Q: What chemical problem does this site on the Pseudomonas protein FagA pose for an 83-residue minibinder?

Target: MRPRLDEPQACSDWRWLGQRIRCALAADDPRQLMRFLDDGHELVVHHGLPAWRIFEGSFQLLLDSATDCALPWHWRCLCLDHAYLPLQALRPLARDPLRRQRLLGLQRRLATLRLAPSLSFIEPEEGHTA

Starting binder: SINFSGSLSFEEFLEVVKKEGSLKVFLELKLDNKIGGLSMEEIAKKFKEYLKKISMEEFLSKFDEEDREDVKKVIENLLKRLQ

The two are predicted to dock like this:
């Protein structure tokens, strides 16, 4: 299957920002988390993309980032702190029993999440005697 | 360019990344799971072996200068999975 050639630039930019978040390449600019979420909202409102897919995808990206022990601790905590926002965006969309059940599951996942510590790079002992 | 048929071997992935010299292509191929059904840990292992033969500096030299620090950061974080 070939990629969509006509995918709007806004969607491409949103995915790119998500990839940077997921790889902790924006860790020195926490405002990029709100920018990512705002851009997702703009895709829904102004470009007609499917709201449930965008918001659940945003939630999953933030949770994947928070649980990835290879990322810096402070960034993981920031991702976790923002994960409730896409869940709030899902609430008005959960009007049938299947969506309500799925939303409750996502909310329970967030409420019970415990983060394992980030992996660290241990510097070699300096093998020096003066 | 990215293949429509799904997966690349690790060696093909390296050739595409080196030809494009682009962080965006590097992340798309790595994160979109287009490398032969490998887990992130398996990709990290292959990178570790590759970087024993070719230094990080030599690998990064294939990328646009503006992308090199970010590429390095992604690889360093990936390699933490092997600790």
């Amino acid at each position: 299957m070939r990629p969509r050639l006509d995918e709007p630039q806004a969607c491409s930019d949103w995915r790119w920002l998500g990839q940077r978040i997921r790889c902790a390449l924006a860790a020195d600019d926490p405002r990029q988390l709100m920018r990512f979420l705002d851009d997702g909202h703009e895709l829904v409102v102004h470009h007609g993309l499917p709201a449930w897919r965008i918001f659940e995808g945003s939630f999953q990206l933030l949770l994947d980032s928070a649980t990835d022990c290879a990322l810096p601790w402070h960034w993981r905590c920031l991702c976790l702190d923002h994960a409730y926002l896409p869940l709030q965006a899902l609430r008005p969309l959960a009007r049938d029993p299947l969506r309500r059940q799925r939303l409750l599951g996502l909310q329970r996942r967030l409420a019970t999440l415990r983060l394992a510590p980030s992996l660290s790079f241990i510097e070699p002992e300096e093998g020096h005697t003066a | 360019s990215i293949n429509f048929s799904g997966s690349l071997s690790f060696e093909e992935f390296l050739e595409v990344v080196k030809k494009e010299g682009s962080l965006k292509v590097f992340l798309e191929l790595k994160l979109d799971n287009k490398i032969g059904g490998l887990s992130m840990e398996e990709i990290a292992k292959k990178f570790k072996e590759y970087l024993k033969k070719i230094s990080m500096e030599e690998f990064l030299s294939k990328f646009d200068e503006e992308d090199r620090e970010d590429v390095k950061k992604v690889i360093e974080n990936l390699l933490k999975r092997l600790q």

A: The binder has to cover greasy side chains set among charged and polar ones. The target presents W16, Q19, R20, R22 and C23 on a helix, and L25, D68, A70 and the stretch from L119 to I122 on loops. The starting binder meets this surface with helices 2 and 5. All structures and binding effects here come from computation, not measurement.

Q: In round 1, does I35V/E76K/L82V tend to improve or spoil binding?

A: It is predicted to improve it, and becomes the running best. Binder positions 35 and 82 make no lasting contact before or after, while K76 in helix 5 now grazes the target's F121. The binder's K80 also gains F121, and its Q83 gains I122. A closer fit to that loop may explain the gain, but no single mutation can be credited.

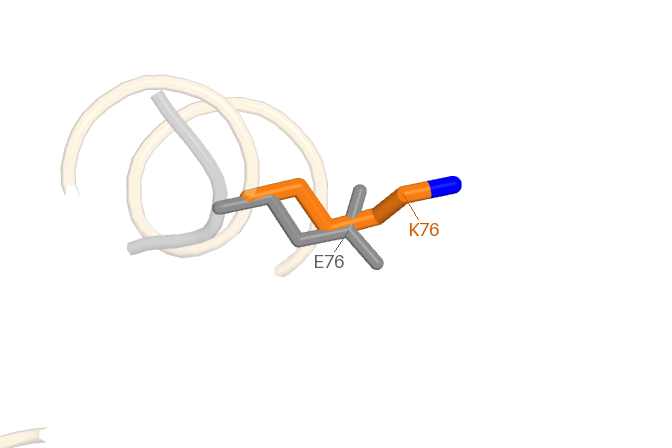
E76K, with the old side chain gray and the new one orange; target residues, blue in these close-ups, are too distant to be drawn here. Only one of the repeated predictions is pictured each time, with dashes for its possible hydrogen bonds; some don't hold up in repeat predictions, and the text doesn't count them.

Q: I'm worried K45E might wreck binding. Should I be?

A: No, it seems to leave predicted binding alone, and is not kept. Neither lysine nor glutamate at this helix 3 position holds on to the target.

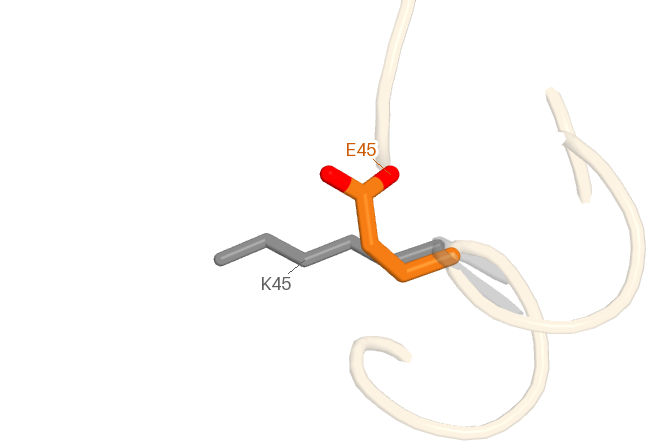
K45E, with no target residue near enough to draw.

Q: Is the E28W/D70E/Q83M version a better binder than the running best?

A: No, it is predicted to be far poorer. E70 stays against the target's L25 and adds a salt bridge to R20. But W28 loses glutamate's light touch on Q19, and M83 gives up both I122 and a hydrogen bond to the S120 backbone. The binder's L23 also leaves L25. The losses plausibly outweigh the new bridge, though the blame cannot be divided.

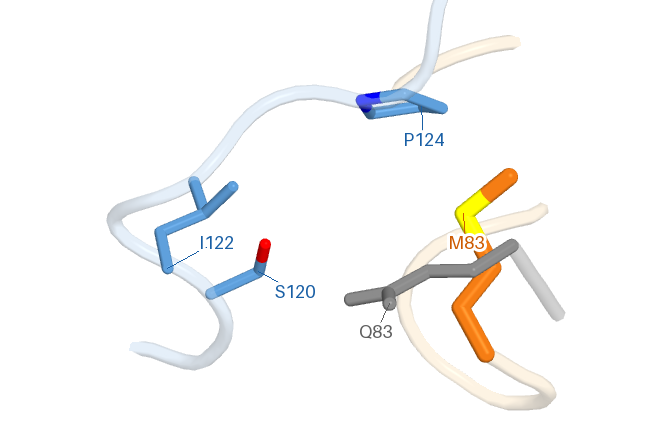
Q83M beside the target's S120, I122 and P124.

Q: Does I54E bring about stronger binding than the running best?

A: Yes, stronger binding is predicted, and I54E is carried forward. This helix 3 position has no steady contact with the target as either residue, so the contacts do not explain the gain.

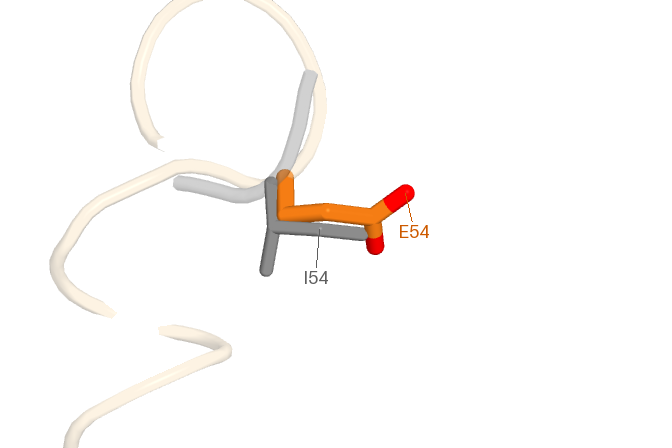
I54E, with no target residue within drawing range.

Q: Does E28L tend to help or harm binding?

A: It is predicted to harm it. Both side chains only brush the target's Q19 from helix 2, so the contacts offer no reason. Perhaps this exposed edge suits glutamate better than a greasy group.

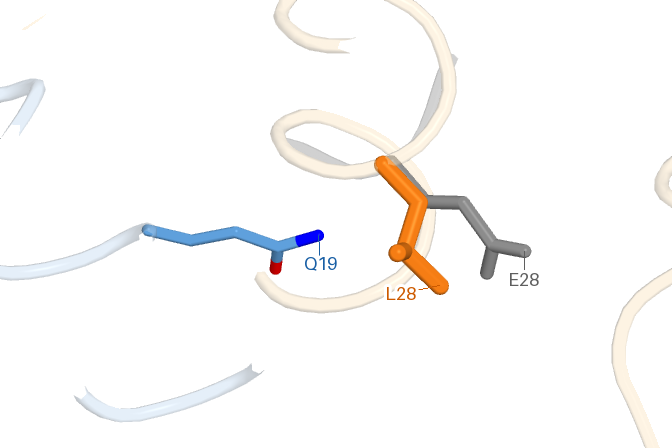
E28L beside the target's Q19.

Q: Should I worry about L27V/E28D/Q83E?

A: Yes, binding is predicted to worsen. V27 keeps leucine's partners on the target, W16, Q19 and C23, D28 still skims Q19, and the binder's V74 gains C23. The clearest loss is at the binder's C-terminus. Q83 rests on F121 and hydrogen-bonds to the backbone of S120 and I122, whereas E83 does neither. Glutamate cannot donate hydrogen bonds as an amide does, which may contribute.

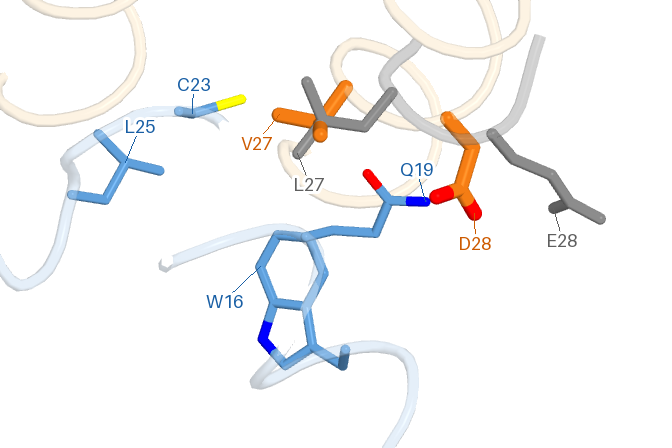
L27V and E28D near the target's W16, Q19, C23 and L25.

Q: Is the L60I version a better binder than the running best?

A: No, they are predicted to be on par, so L60 stays. This swap between similar side chains in helix 4 involves no stable target contact.

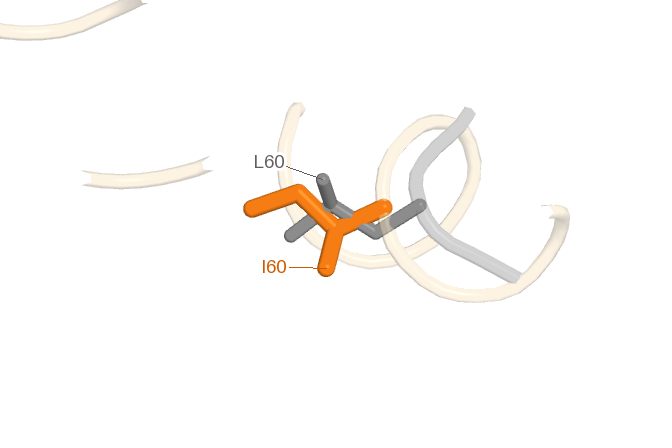
L60I, with no target residue close enough to show.

Q: Does L27Q bring about stronger binding?

A: No, predicted binding weakens sharply. Glutamine still reaches the target's Q19 and C23 but loses W16. The binder's L23 also slips off L25, and its L31 off C23, although K76 settles against F121. A polar amide probably makes a poor partner for the tryptophan ring and loosens the hydrophobic cluster around it.

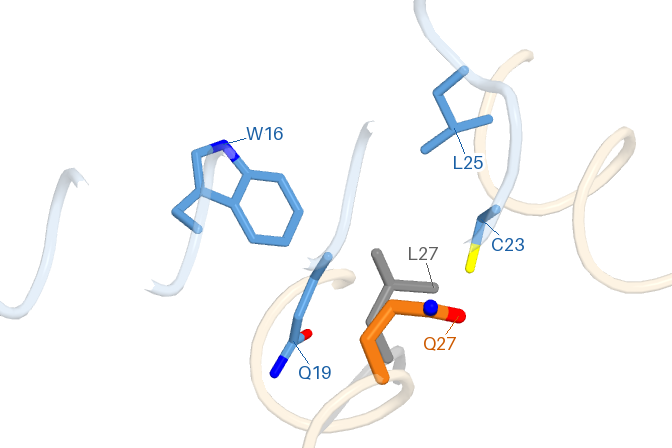
L27Q among the target's W16, Q19, C23 and L25.

Q: Does L51F tend to improve or spoil binding?

A: It seems to do neither in the predictions, and is left behind. Neither residue engages the target from helix 3. The binder's K80 loses the target's A70, at no evident cost.

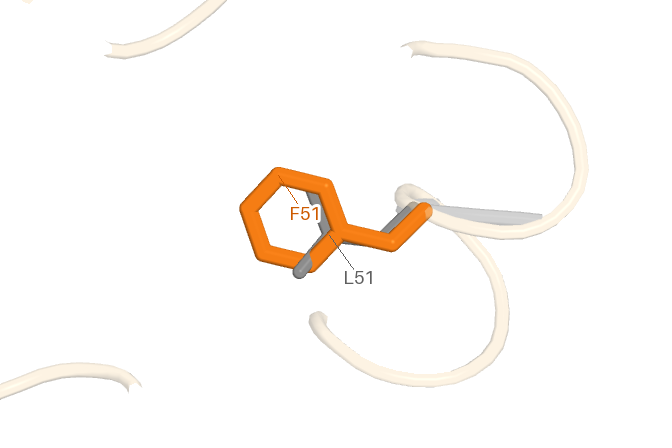
L51F, with no target residue near enough to appear.

Q: Could G21K/L31F/K52E wreck binding?

A: It is expected to worsen it. Binder positions 21 and 52 remain without steady contacts. In helix 2, L31 lies against the target's Q19, R22 and C23, while F31 loses Q19. The ring is the natural suspect, but this round does not isolate it.

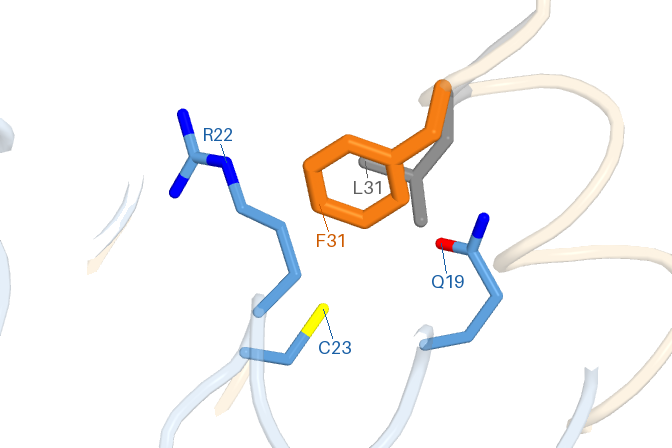
L31F beside the target's Q19, R22 and C23.

Q: Is the K30L version a better binder than the running best?

A: Yes, it is predicted to be the better binder, and takes over as the running best. Lysine grazes the target's C23 and leucine has no lasting contact, so no new contact accounts for this. Leucine favors helices and might steady helix 2, but that is conjecture.

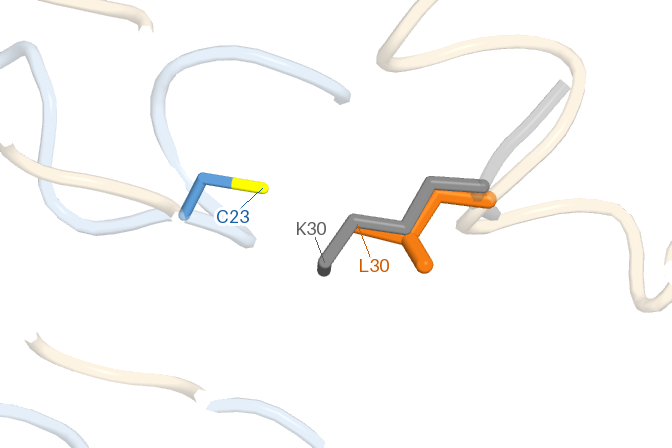
K30L near the target's C23.

Q: Does L27I/R81Y/Q83E give stronger binding?

A: No, binding is computed to weaken. I27 keeps the target's W16, Q19 and C23. Y81 holds A70 and adds L119, but trades arginine's salt bridge to D68 for a hydrogen bond. E83 again loses the backbone hydrogen bonds and F121, merely brushing E123. The binder's K80 leaves A70 and F121, while its D70 gains a salt bridge to R20. A looser hold on the target's loops is the likely cost, though no mutation is isolated.

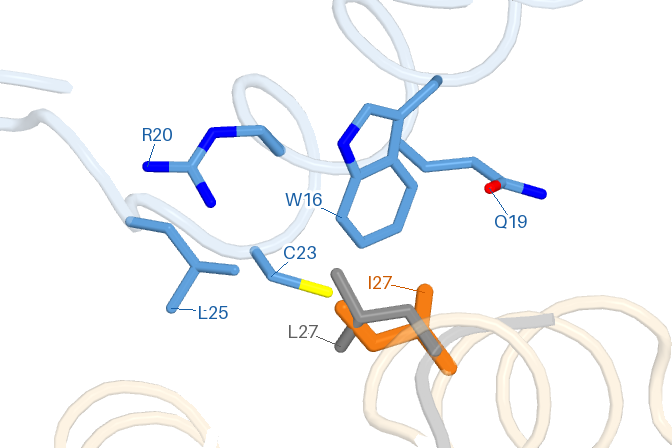
L27I among the target's W16, Q19, R20, C23 and L25.

Q: Does N77E tend to help or harm binding?

A: Neither, by the predictions, so N77 stays. From helix 5, asparagine lightly touches the target's C23, A70, L71 and P72, whereas glutamate settles against L71. The binder's Q83 gains contact with I122 and its L27 loses C23, so the changes may cancel.

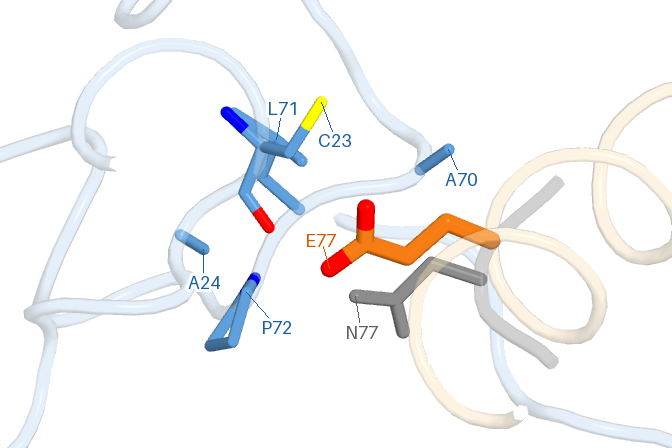
N77E near the target's C23, A24, A70, L71 and P72.

Q: I'm worried about L23R/L31M/K80R. Should I be?

A: Yes, binding is predicted to worsen greatly. R23 keeps the target's W16 but loses L25, and both M31 and the unchanged L27 lose Q19. R80 retains lysine's partners, A70, L119 and F121, and adds a hydrogen bond to the A70 backbone. That points toward the helix 2 mutations, without separating them or clearing K80R.

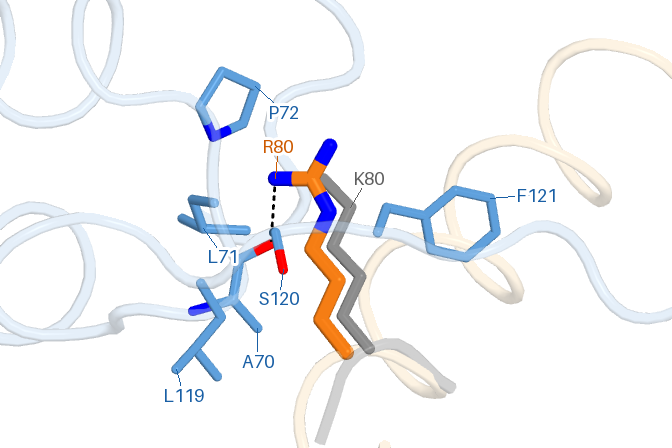
K80R beside the target's A70, L71, P72, L119, S120 and F121.

Q: Is the version with L31F alone a better binder than the running best?

A: No, it is predicted to be much poorer. Phenylalanine keeps the target's C23 but loses Q19 and R22. The binder's K80 also loses F121, and a salt bridge from its D70 to R20 does not compensate. Both phenylalanine and methionine here lose Q19, suggesting that leucine's branched shape matters more than greasiness alone.

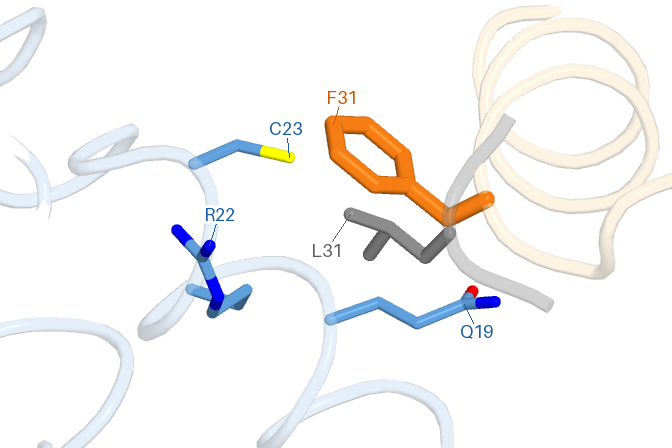
L31F next to the target's Q19, R22 and C23.

Q: Does K80E bring about stronger binding?

A: No, predicted binding falls steeply. Lysine lies along the target's A70, L119 and F121, while glutamate contacts only A70 and S120. The binder's Q83 also loses F121 and its hydrogen bond to S120. Lysine's long hydrocarbon stem probably suits this patch, and a negative charge may be unwelcome in the region of the target's D68.

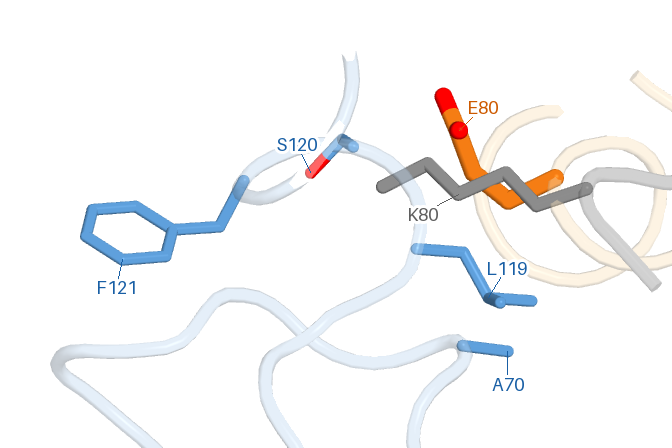
K80E beside the target's A70, L119, S120 and F121.

Q: Does N3H tend to improve or spoil binding?

A: It is predicted to do neither, and is not kept. Neither residue in this N-terminal loop makes steady contact with the target.

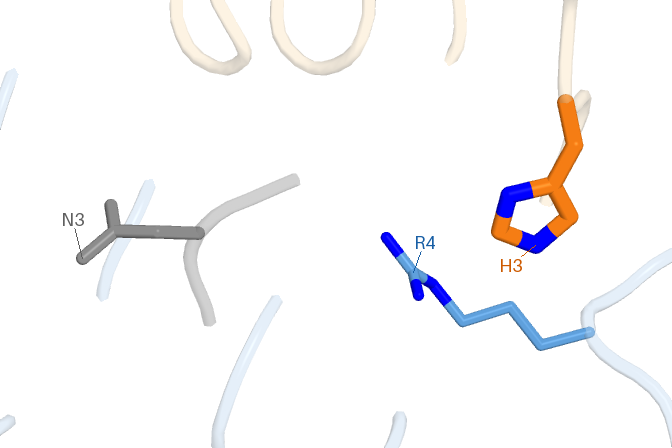
N3H near the target's R4, with the old binder laid onto the new pose.

Q: Which design is best overall?

A: The one from round 11, carrying K30L/I35V/I54E/E76K/L82V. It is predicted to bind far better than the start, and its interface is modelled with confidence.

Final binder: SINFSGSLSFEEFLEVVKKEGSLKVFLELLLDNKVGGLSMEEIAKKFKEYLKKESMEEFLSKFDEEDREDVKKVIKNLLKRVQ

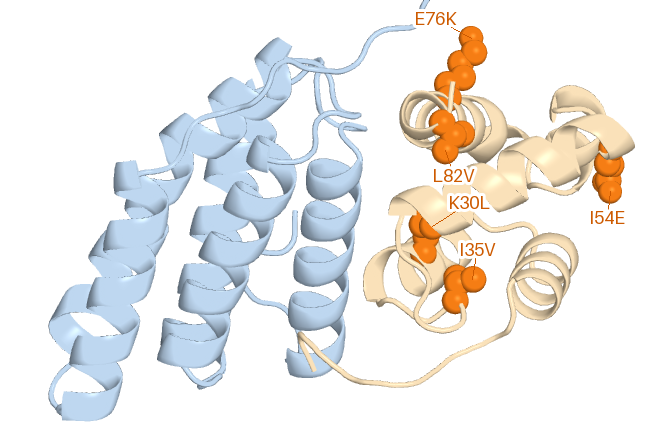
The final complex, with the target pale blue, the binder pale orange and side chains that differ from the start as orange spheres.

Q: What does this target want from a binder?

A: The predictions favor leucines at binder positions 23, 27 and 31, covering the target's W16, Q19, R22, C23 and L25, with K24 against W16 and hydrogen-bonded to S12. On helix 5, the binder's D70, K73 and V74 gather around L25. Further along, the favored design has a long, positive side chain at 80 across A70, L119 and F121, an arginine at 81 paired with D68, and an amide at 83 bonding to the backbone of S120 and I122.

The clearest things to avoid are glutamine at 27, phenylalanine at 31 and glutamate at 80, followed by leucine at 28. Replacing Q83 also accompanies weaker predicted binding, though always alongside other mutations, and a salt bridge to the target's R20 rescues no design. The predicted gains come from leaving the main contact residues intact and changing positions that touch the target lightly or not at all.